# Mutating a minibinder against an EfeO-type cupredoxin-like protein

The target, an EfeO-type cupredoxin-like domain-containing protein: MIARTVRLALLAAALMGAAAQAPASELPTFKLEMQDGKLIPPRIEVPAGQRIKIEVHNIGKSAAEFESVELRKEKVLAPGAQSFVVIAPLRPGEYKFFDDFHLNMPQGVIVAK

The starting binder, 65 residues long: PPPPPANDAQTDPDARRRRIRRLRRLLERYARAIARAAANGEPDPDEVYIYYALLRRLRREEAAQ

Folding the sequences together gives this model.
Amino acid sequence: MIARTVRLALLAAALMGAAAQAPASELPTFKLEMQDGKLIPPRIEVPAGQRIKIEVHNIGKSAAEFESVELRKEKVLAPGAQSFVVIAPLRPGEYKFFDDFHLNMPQGVIVAK
Amino acid sequence: PPPPPANDAQTDPDARRRRIRRLRRLLERYARAIARAAANGEPDPDEVYIYYALLRRLRREEAAQ
Repeated sequence: MIARTVRLALLAAALMGAAAQAPASELPTFKLEMQDGKLIPPRIEVPAGQRIKIEVHNIGKSAAEFESVELRKEKVLAPGAQSFVVIAPLRPGEYKFFDDFHLNMPQGVIVAK
Repeated sequence: PPPPPANDAQTDPDARRRRIRRLRRLLERYARAIARAAANGEPDPDEVYIYYALLRRLRREEAAQ
């Protein structure tokens, strides 16, 4: 019943020429754990040219912040919290990120290929 | 033990100024969120934790200017 109603609504939108982006739950997903300044993994390889999702989990005992100047992304997390960022399609290249609460620790890199 | 490699953003004065502005905006947002939650029940403990963590960070950045 509900599935048929959704399909009818999509057909009506198609007749009006509307296009929709895939929802965030269906994007290629990559995981990052943050632990009191440690970034795990420190290198995340992602496909270029498509939207992606990075799931971020603060497994440490202090505040953490996923931050990338190049990607214009920031997400603050209390200890134990989980969240995510959605990143627009990237050109092939390397995109630095770091934990703004632990700047003395090595930064990480997202590598788009 | 030798220190870990420094994050380039740690020592750049322009990056510090951008962090200070961002921290002030974040503090304002969290203060409003805490007040709204308190008005509707009780403050969210995660938001309160983050607020004070941001405040401590802002004070450290301002002292380093």

The target site combined strands and loops. It offered acidic side chains (E65, E67, E74 and D100), a nonpolar stretch from V76 to P79, the small A63, and a segment running from F98 through F101 and L103 to Q107. The binder consisted of an N-terminal loop and two helices, and at first it could not be placed reliably on the target.

All structures and effects on binding here were computed, and none was measured. Each round applied several mutations to the incumbent, the best design so far, and they were carried forward only if the variant replaced it.

## Round 1

The predicted grip of the P1N+L23Y+R29E variant on the target tightened, and it became the incumbent. A defined pose emerged, with Y23 on helix 1 packing against target D100 and hydrogen bonding to it. Tyrosine can donate a hydrogen bond to a carboxylate, which leucine cannot. Binder N1 and E29 made no lasting contact, although they may have contributed indirectly.

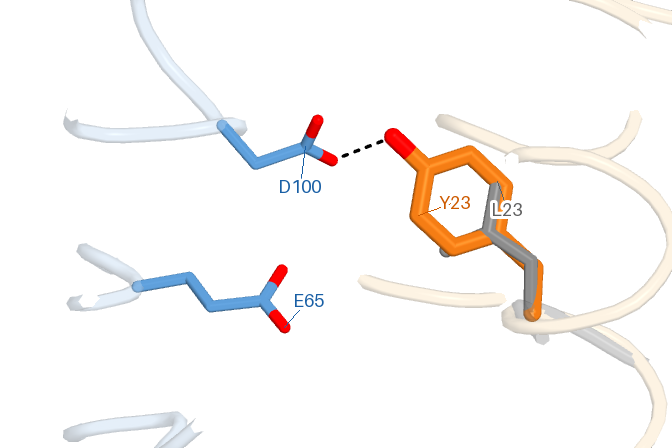
L23Y beside target E65 and D100, with the old side chain in gray, the new one in orange and target residues in blue. Each close-up shows one of several predicted models, with close polar atoms joined by dashes; the text goes by what most predictions agree on, which may be fewer bonds.

## Round 2

With R19K+L26V, the binder was expected to bind far less tightly. On helix 1, R19 had rested against target L103, while L26 had grazed target E65, E74 and V76. The variant had no reliable pose, even though both substitutions looked conservative on paper.

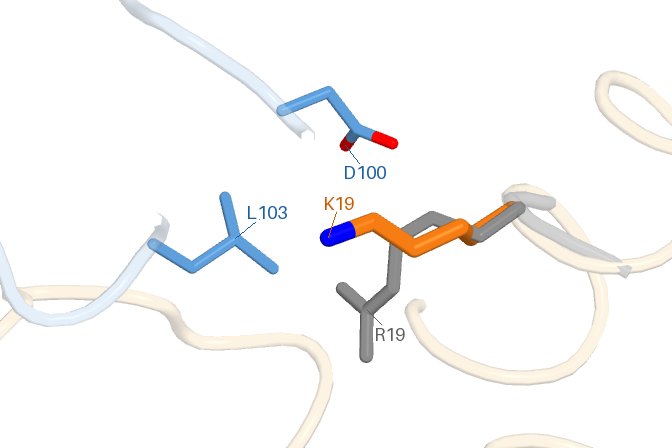
R19K near target D100 and L103, with the variant laid onto the incumbent's pose.

## Round 3

N7Y+Q10F+I50R+R57E was predicted to be unfavorable for binding, and the pose became uncertain. Binder N7 and Q10 had lain by target L103. On helix 2, I50 had packed against target V76, L77 and A78, while R57 had engaged target F101 and the D100 backbone. Placing a charge on a nonpolar patch and reversing another near an acid were both plausible costs.

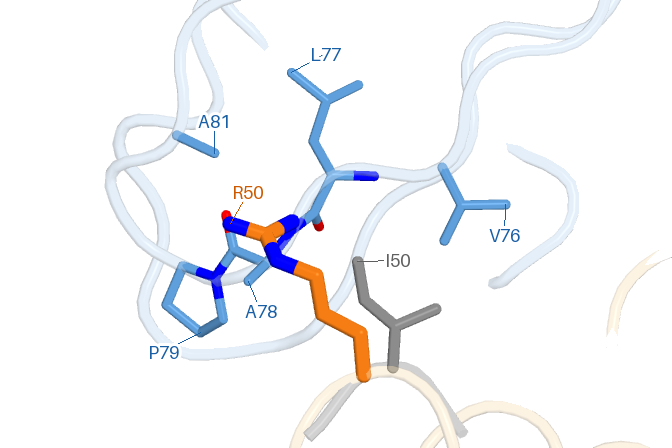
I50R near target V76, L77 and A78, with the variant laid onto the incumbent's pose.

## Round 4

The modelled grip of the A9Q+I50L variant tightened, and both mutations were kept. In the binder's loop, Q9 reached target F98, whereas alanine had found no steady partner. L50 preserved the packing against target V76, L77 and A78, as suits a nonpolar residue of unchanged size. Binder R19 also settled against target D100.

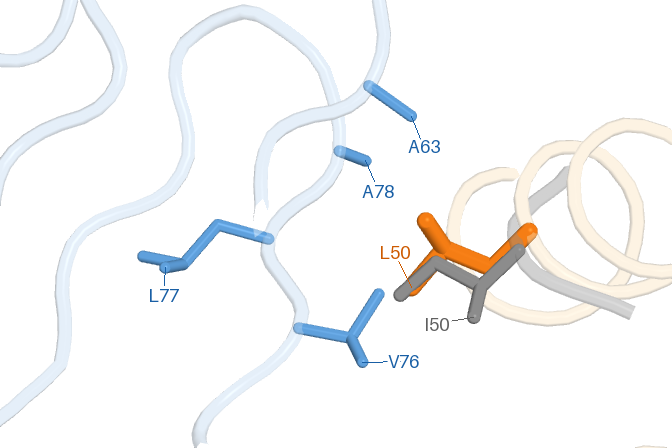
I50L beside target A63, V76, L77 and A78.

## Round 5

With Q10M+Y30I, the binder was expected to bind less tightly. M10 kept the loop's contact with target L103 and added N104, while I30 on helix 1 gave up tyrosine's faint contact with target V76. These small differences did not explain the decline.

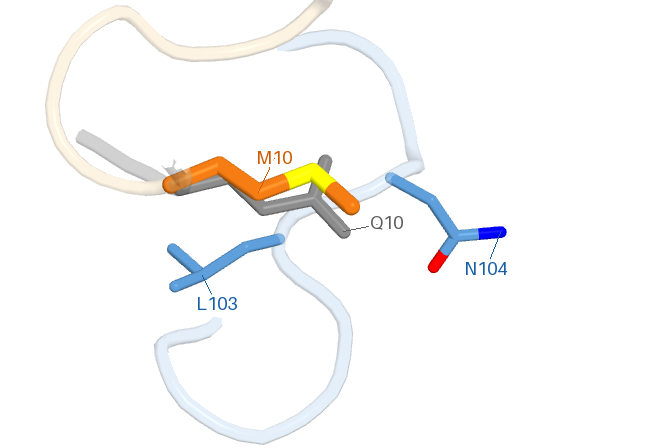
Q10M beside target L103 and N104.

## Round 6

Q10Y+R22K was computed to be favorable and gave a new incumbent. Y10 still lay against target L103, and binder Y23 gained packing against target D100. On helix 1, R22 had formed salt bridges with target E65, E67, E74 and D100. Lysine lost the bridge to E74 but still packed against it. Its compact charged tip may have fitted this acidic cluster better than arginine's broad, flat one.

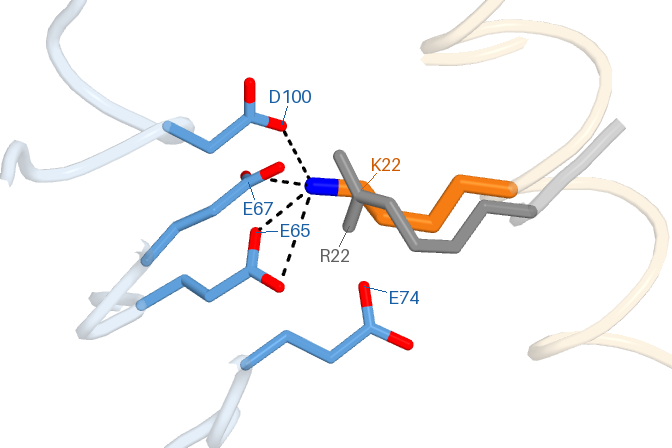
R22K among target E65, E67, E74 and D100.

## Round 7

The predicted grip of the P2D+K22R variant loosened greatly. Binder position 2 made no steady contact before or after. R22 recovered the salt bridge to target E74 but stopped packing against it, and Y10 picked up target N104. An added salt bridge was thus no guarantee of a better design.

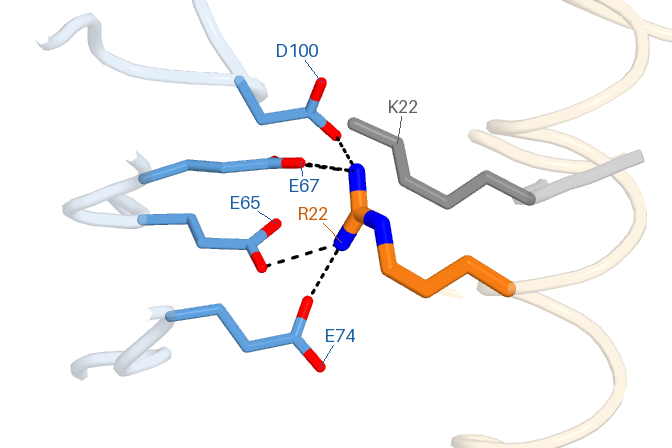
K22R among target E65, E67, E74 and D100.

## Round 8

With K22R+R25G+L54I, the binder was expected to bind much less tightly. R22 again bridged to target E74, but G25 lost the salt bridge that R25 had made to the same residue. Glycine also tends to destabilize helices. On helix 2, I54 met target F101 as leucine had, which left the helix 1 mutations as the likelier causes.

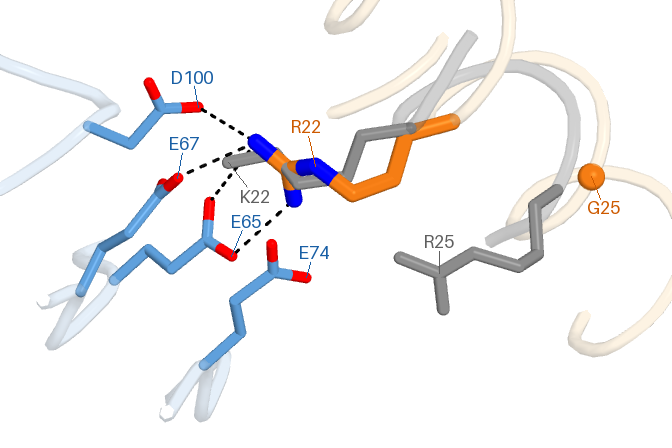
K22R and R25G near target E65, E67, E74 and D100.

## Round 9

P5I+N7T+Y10E+L50Y was predicted to be strongly unfavorable, leaving no dependable pose. Binder P5 and N7 had touched target Q107, and Y10 had covered target L103, a poor partner for glutamate. Tyrosine may also have been too bulky to replace L50 against target V76, L77 and A78.

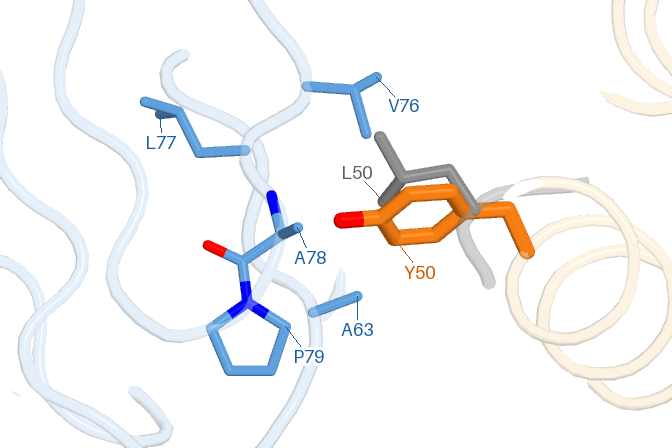
L50Y near target A63, V76, L77, A78 and P79.

## Round 10

The computed grip of the N1P+K22R variant loosened sharply. Binder position 1 lost only a glancing contact with target R43. As in round 7, R22 traded packing against target E74 for a salt bridge, and Y10 reached target N104. The same result with a different companion mutation cast suspicion on arginine.

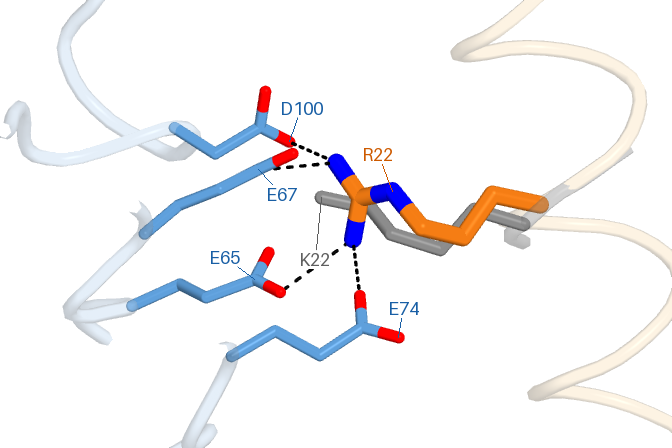
K22R beside target E65, E67, E74 and D100.

## Round 11

With P2D+Y10L+L26Q+A64L, the binder was expected to bind more tightly, and this variant took over. On helix 1, L26 had only brushed target V76, whereas Q26 hydrogen bonded to target E65 and E74, a natural pairing of amide and carboxylates. L10 stayed on target L103, and binder D2 and L64 had no steady partners. Binder P4 and K22 gained packing against target P106 and E67, respectively. That P2D was tolerated here further implicated K22R in round 7.

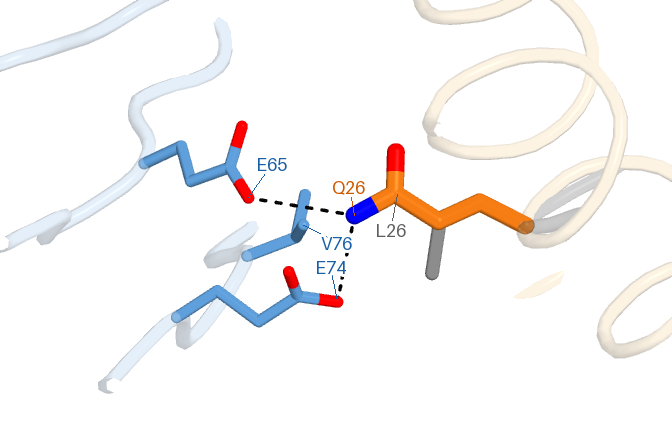
L26Q beside target E65, E74 and V76.

## Round 12

P4D+P5L+N7S+R19V was modelled as highly unfavorable, and the pose shifted. D4 exchanged proline's packing against target P42 and P106 for a hydrogen bond to the target's A63 backbone. L5 lost target Q107, and S7 merely grazed target N104, whereas asparagine had engaged F98, L103 and Q107. V19 let go of target L103 and scarcely reached D100. Binder A6, D8 and Q9 lost contacts too, suggesting that the loop's residues depended on one another.

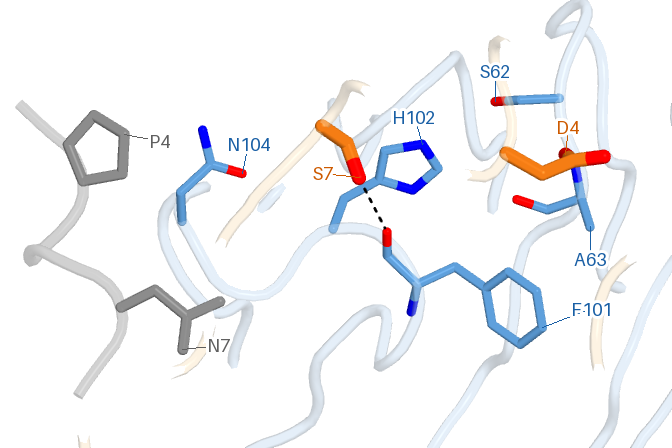
N7S and P4D near target S62, A63, F101, H102 and N104, with the old binder laid onto the new pose.

## Round 13

The predicted grip of the L10K+R18I+A53L variant loosened greatly. K10 still touched target L103 but brought a charge close to it, and I18 lost a faint contact with target V69. On helix 2, L53 packed against target A63 and F101, which alanine had hardly reached. Elsewhere, binder P4, D8 and Y23 lost interactions with target P106, K96 and D100, respectively, perhaps because the bulkier leucine altered the fit.

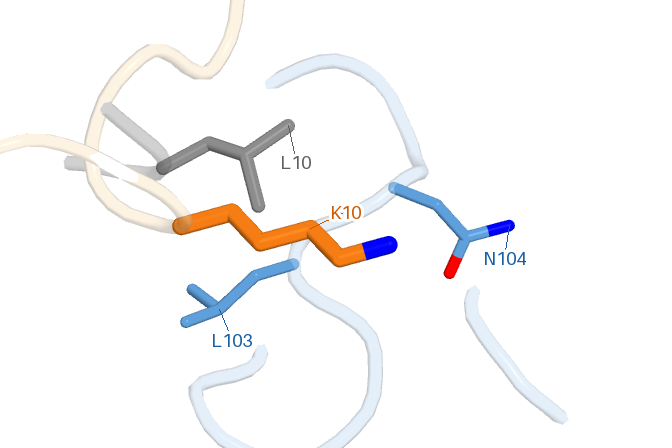
L10K beside target L103 and N104.

## Round 14

With P5R+N7F+R19L+L50F, the binder was expected to bind far less tightly, and no pose could be trusted. Binder P5 and N7 had hydrogen bonded to the target backbone at Q107 and L103. R19 had lain against target D100 and L103, and L50 against target V76 to A78. With the loop and both helices altered together, no single cause could be assigned.

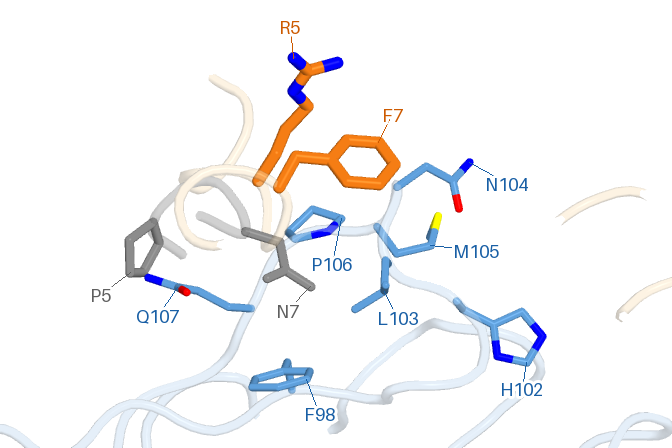
N7F and P5R near target F98, L103, P106 and Q107.

## Round 15

A6S+D8P+Q26Y+L54I had essentially no predicted effect, so the incumbent stayed. Y26 kept the hydrogen bonds to target E65 and E74 and added packing there and on V76, while I54 remained on target F101. S6 lost a backbone hydrogen bond to target Q107, and P8 lost the salt bridge to target K96. Other hydrogen bonds rearranged, and gains and losses may have cancelled.

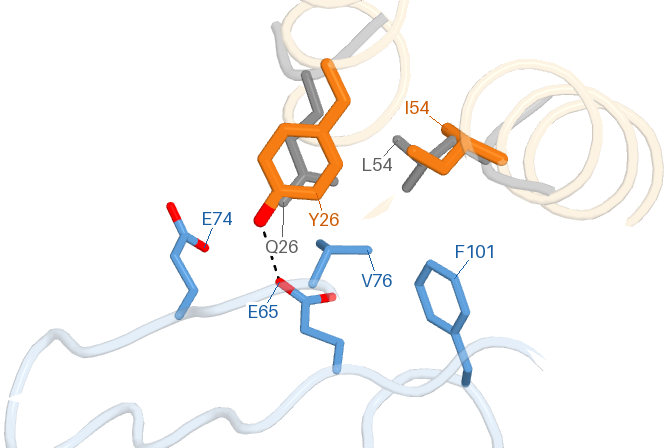
Q26Y and L54I beside target E65, E74, V76 and F101.

## Round 16

The modelled grip of the D12N+K22R+E28R variant loosened sharply. Binder positions 12 and 28 had no steady target contact in either form. R22 added the bridge to target E74 but lost lysine's packing against E67 and E74, and binder P4, D8 and Y23 lost interactions as well. Arginine again seemed to compromise the surrounding fit.

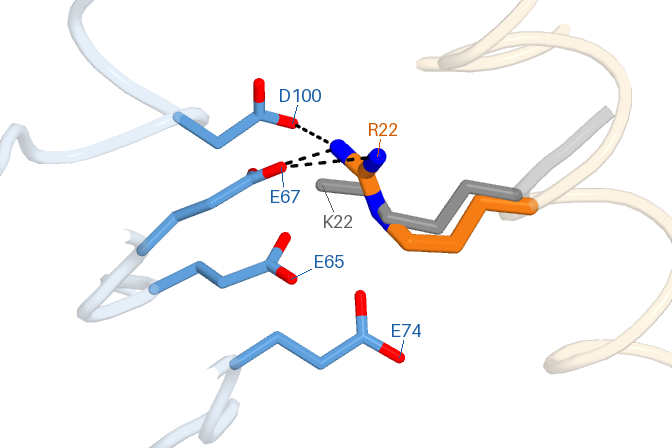
K22R near target E65, E67, E74 and D100.

## Round 17

With P4D+N7S+K22R, the binder was expected to bind much less tightly. D4 and S7 only skimmed target Q107 and L103, in place of the earlier packing. Although binder A6 found target F98, the loop lost its backbone hydrogen bonds to target Q107 and its bridge to K96. This time R22 formed the same salt bridges as lysine, so bridging to target E74 could not explain every setback involving K22R.

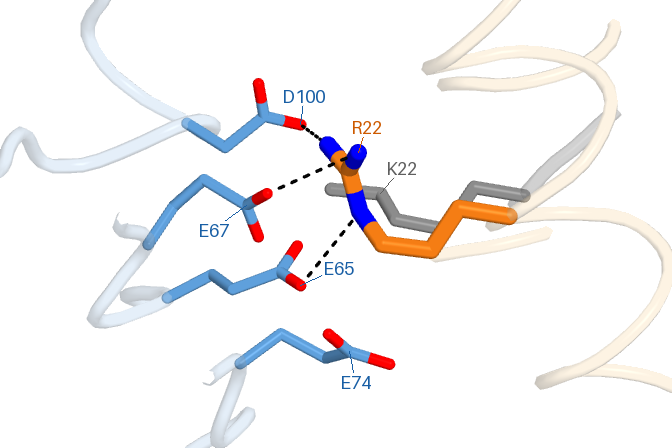
K22R with target E65, E67, E74 and D100.

## Round 18

D8E+Q9R+R18H+Q26R was computed to be unfavorable. R26 replaced glutamine's hydrogen bonds to target E65 and E74 with salt bridges, possibly crowding positive charge beside binder K22 and R25. R9 stayed on target F98, but E8 lost target K96 and H18 lost a light touch on target V69. The loop's hydrogen bonds also rearranged, obscuring the cause.

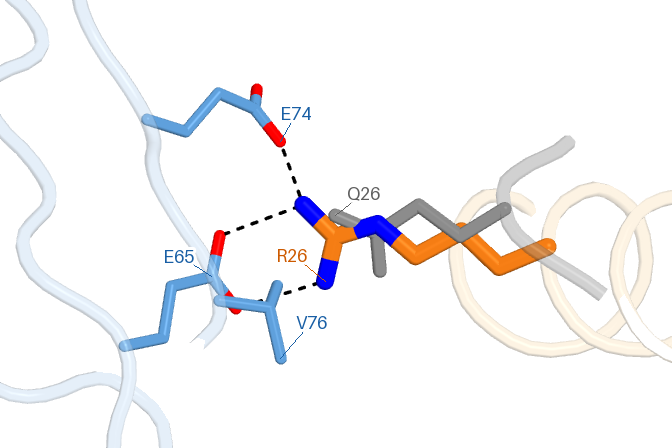
Q26R beside target E65, E74 and V76.

## Round 19

The predicted grip of the N7T+Y30F+D46V+A53V variant tightened, and it became the incumbent. V53 packed against target A63 and F101, plausibly filling space that alanine had left, with less bulk than leucine. Binder R57 gained a hydrogen bond to the target's F101 backbone, and Q9 reached target L103. On the other side of the balance, T7 kept only its packing against target L103, F30 left target V76, and V46 just grazed target A78. Binder P4, A6 and D8 also lost contacts, so those interactions were evidently dispensable here.

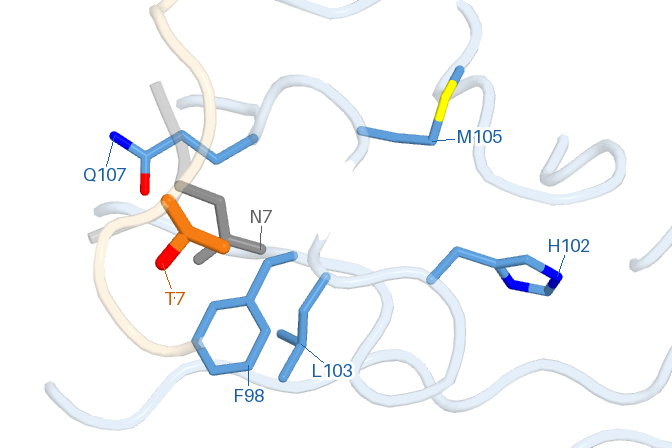
N7T near target F98, H102, L103, M105 and Q107.

## What the target wants from a binder

The round 19 variant was the best overall, with far better predicted binding than the start and a confidently modelled interface.

Its sequence: NDPPPATDQLTDPDARRRRIRKYRRQLEEFARAIARAAANGEPDPVEVYLYYVLLRRLRREEALQ

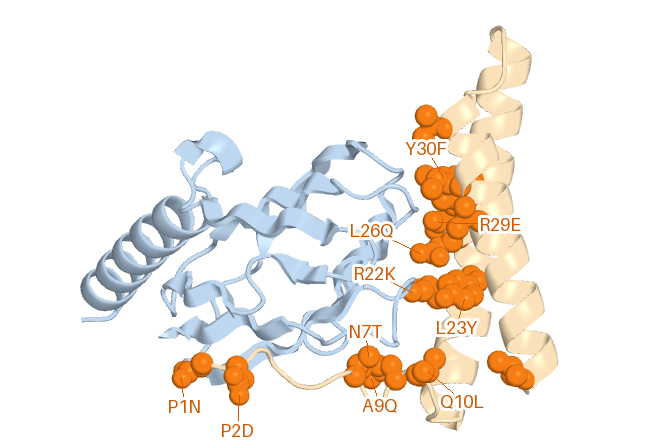
The final complex, with the target in pale blue, the binder in pale orange and side chains that differ from the start as orange spheres.

Because mutations always came in groups, preferences at individual positions remained inferences. Against the target's acidic cluster of E65, E67, E74 and D100, the predictions favored a helix mixing positive charges with neutral hydrogen bond donors. Binder K22 and R25 supplied the salt bridges, and Y23 and Q26 the hydrogen bonds, with tyrosine apparently tolerated at 26. Binder R19 laid its long side chain against target D100 and L103.

On helix 2, they favored modestly sized nonpolar side chains: L50 against target V76 and A78, V53 against target A63 and F101, and L54 against target F101. Flanking these, binder Y49 covered target A63, A78 and P79, and R57 hydrogen bonded to the target backbone at D100 and F101. In the binder's loop, the uncharged T7, Q9 and L10 gathered around target L103, with Q9 also on target F98 and P4 on target Q107.

The predictions argued most consistently against arginine in place of binder K22, however attractive its salt bridges looked. They also disfavored variants that replaced R19, R25 or R57, put aspartate at 4, a charge at 10, arginine at 26 or leucine at 53, or brought an aromatic or charged side chain to 50.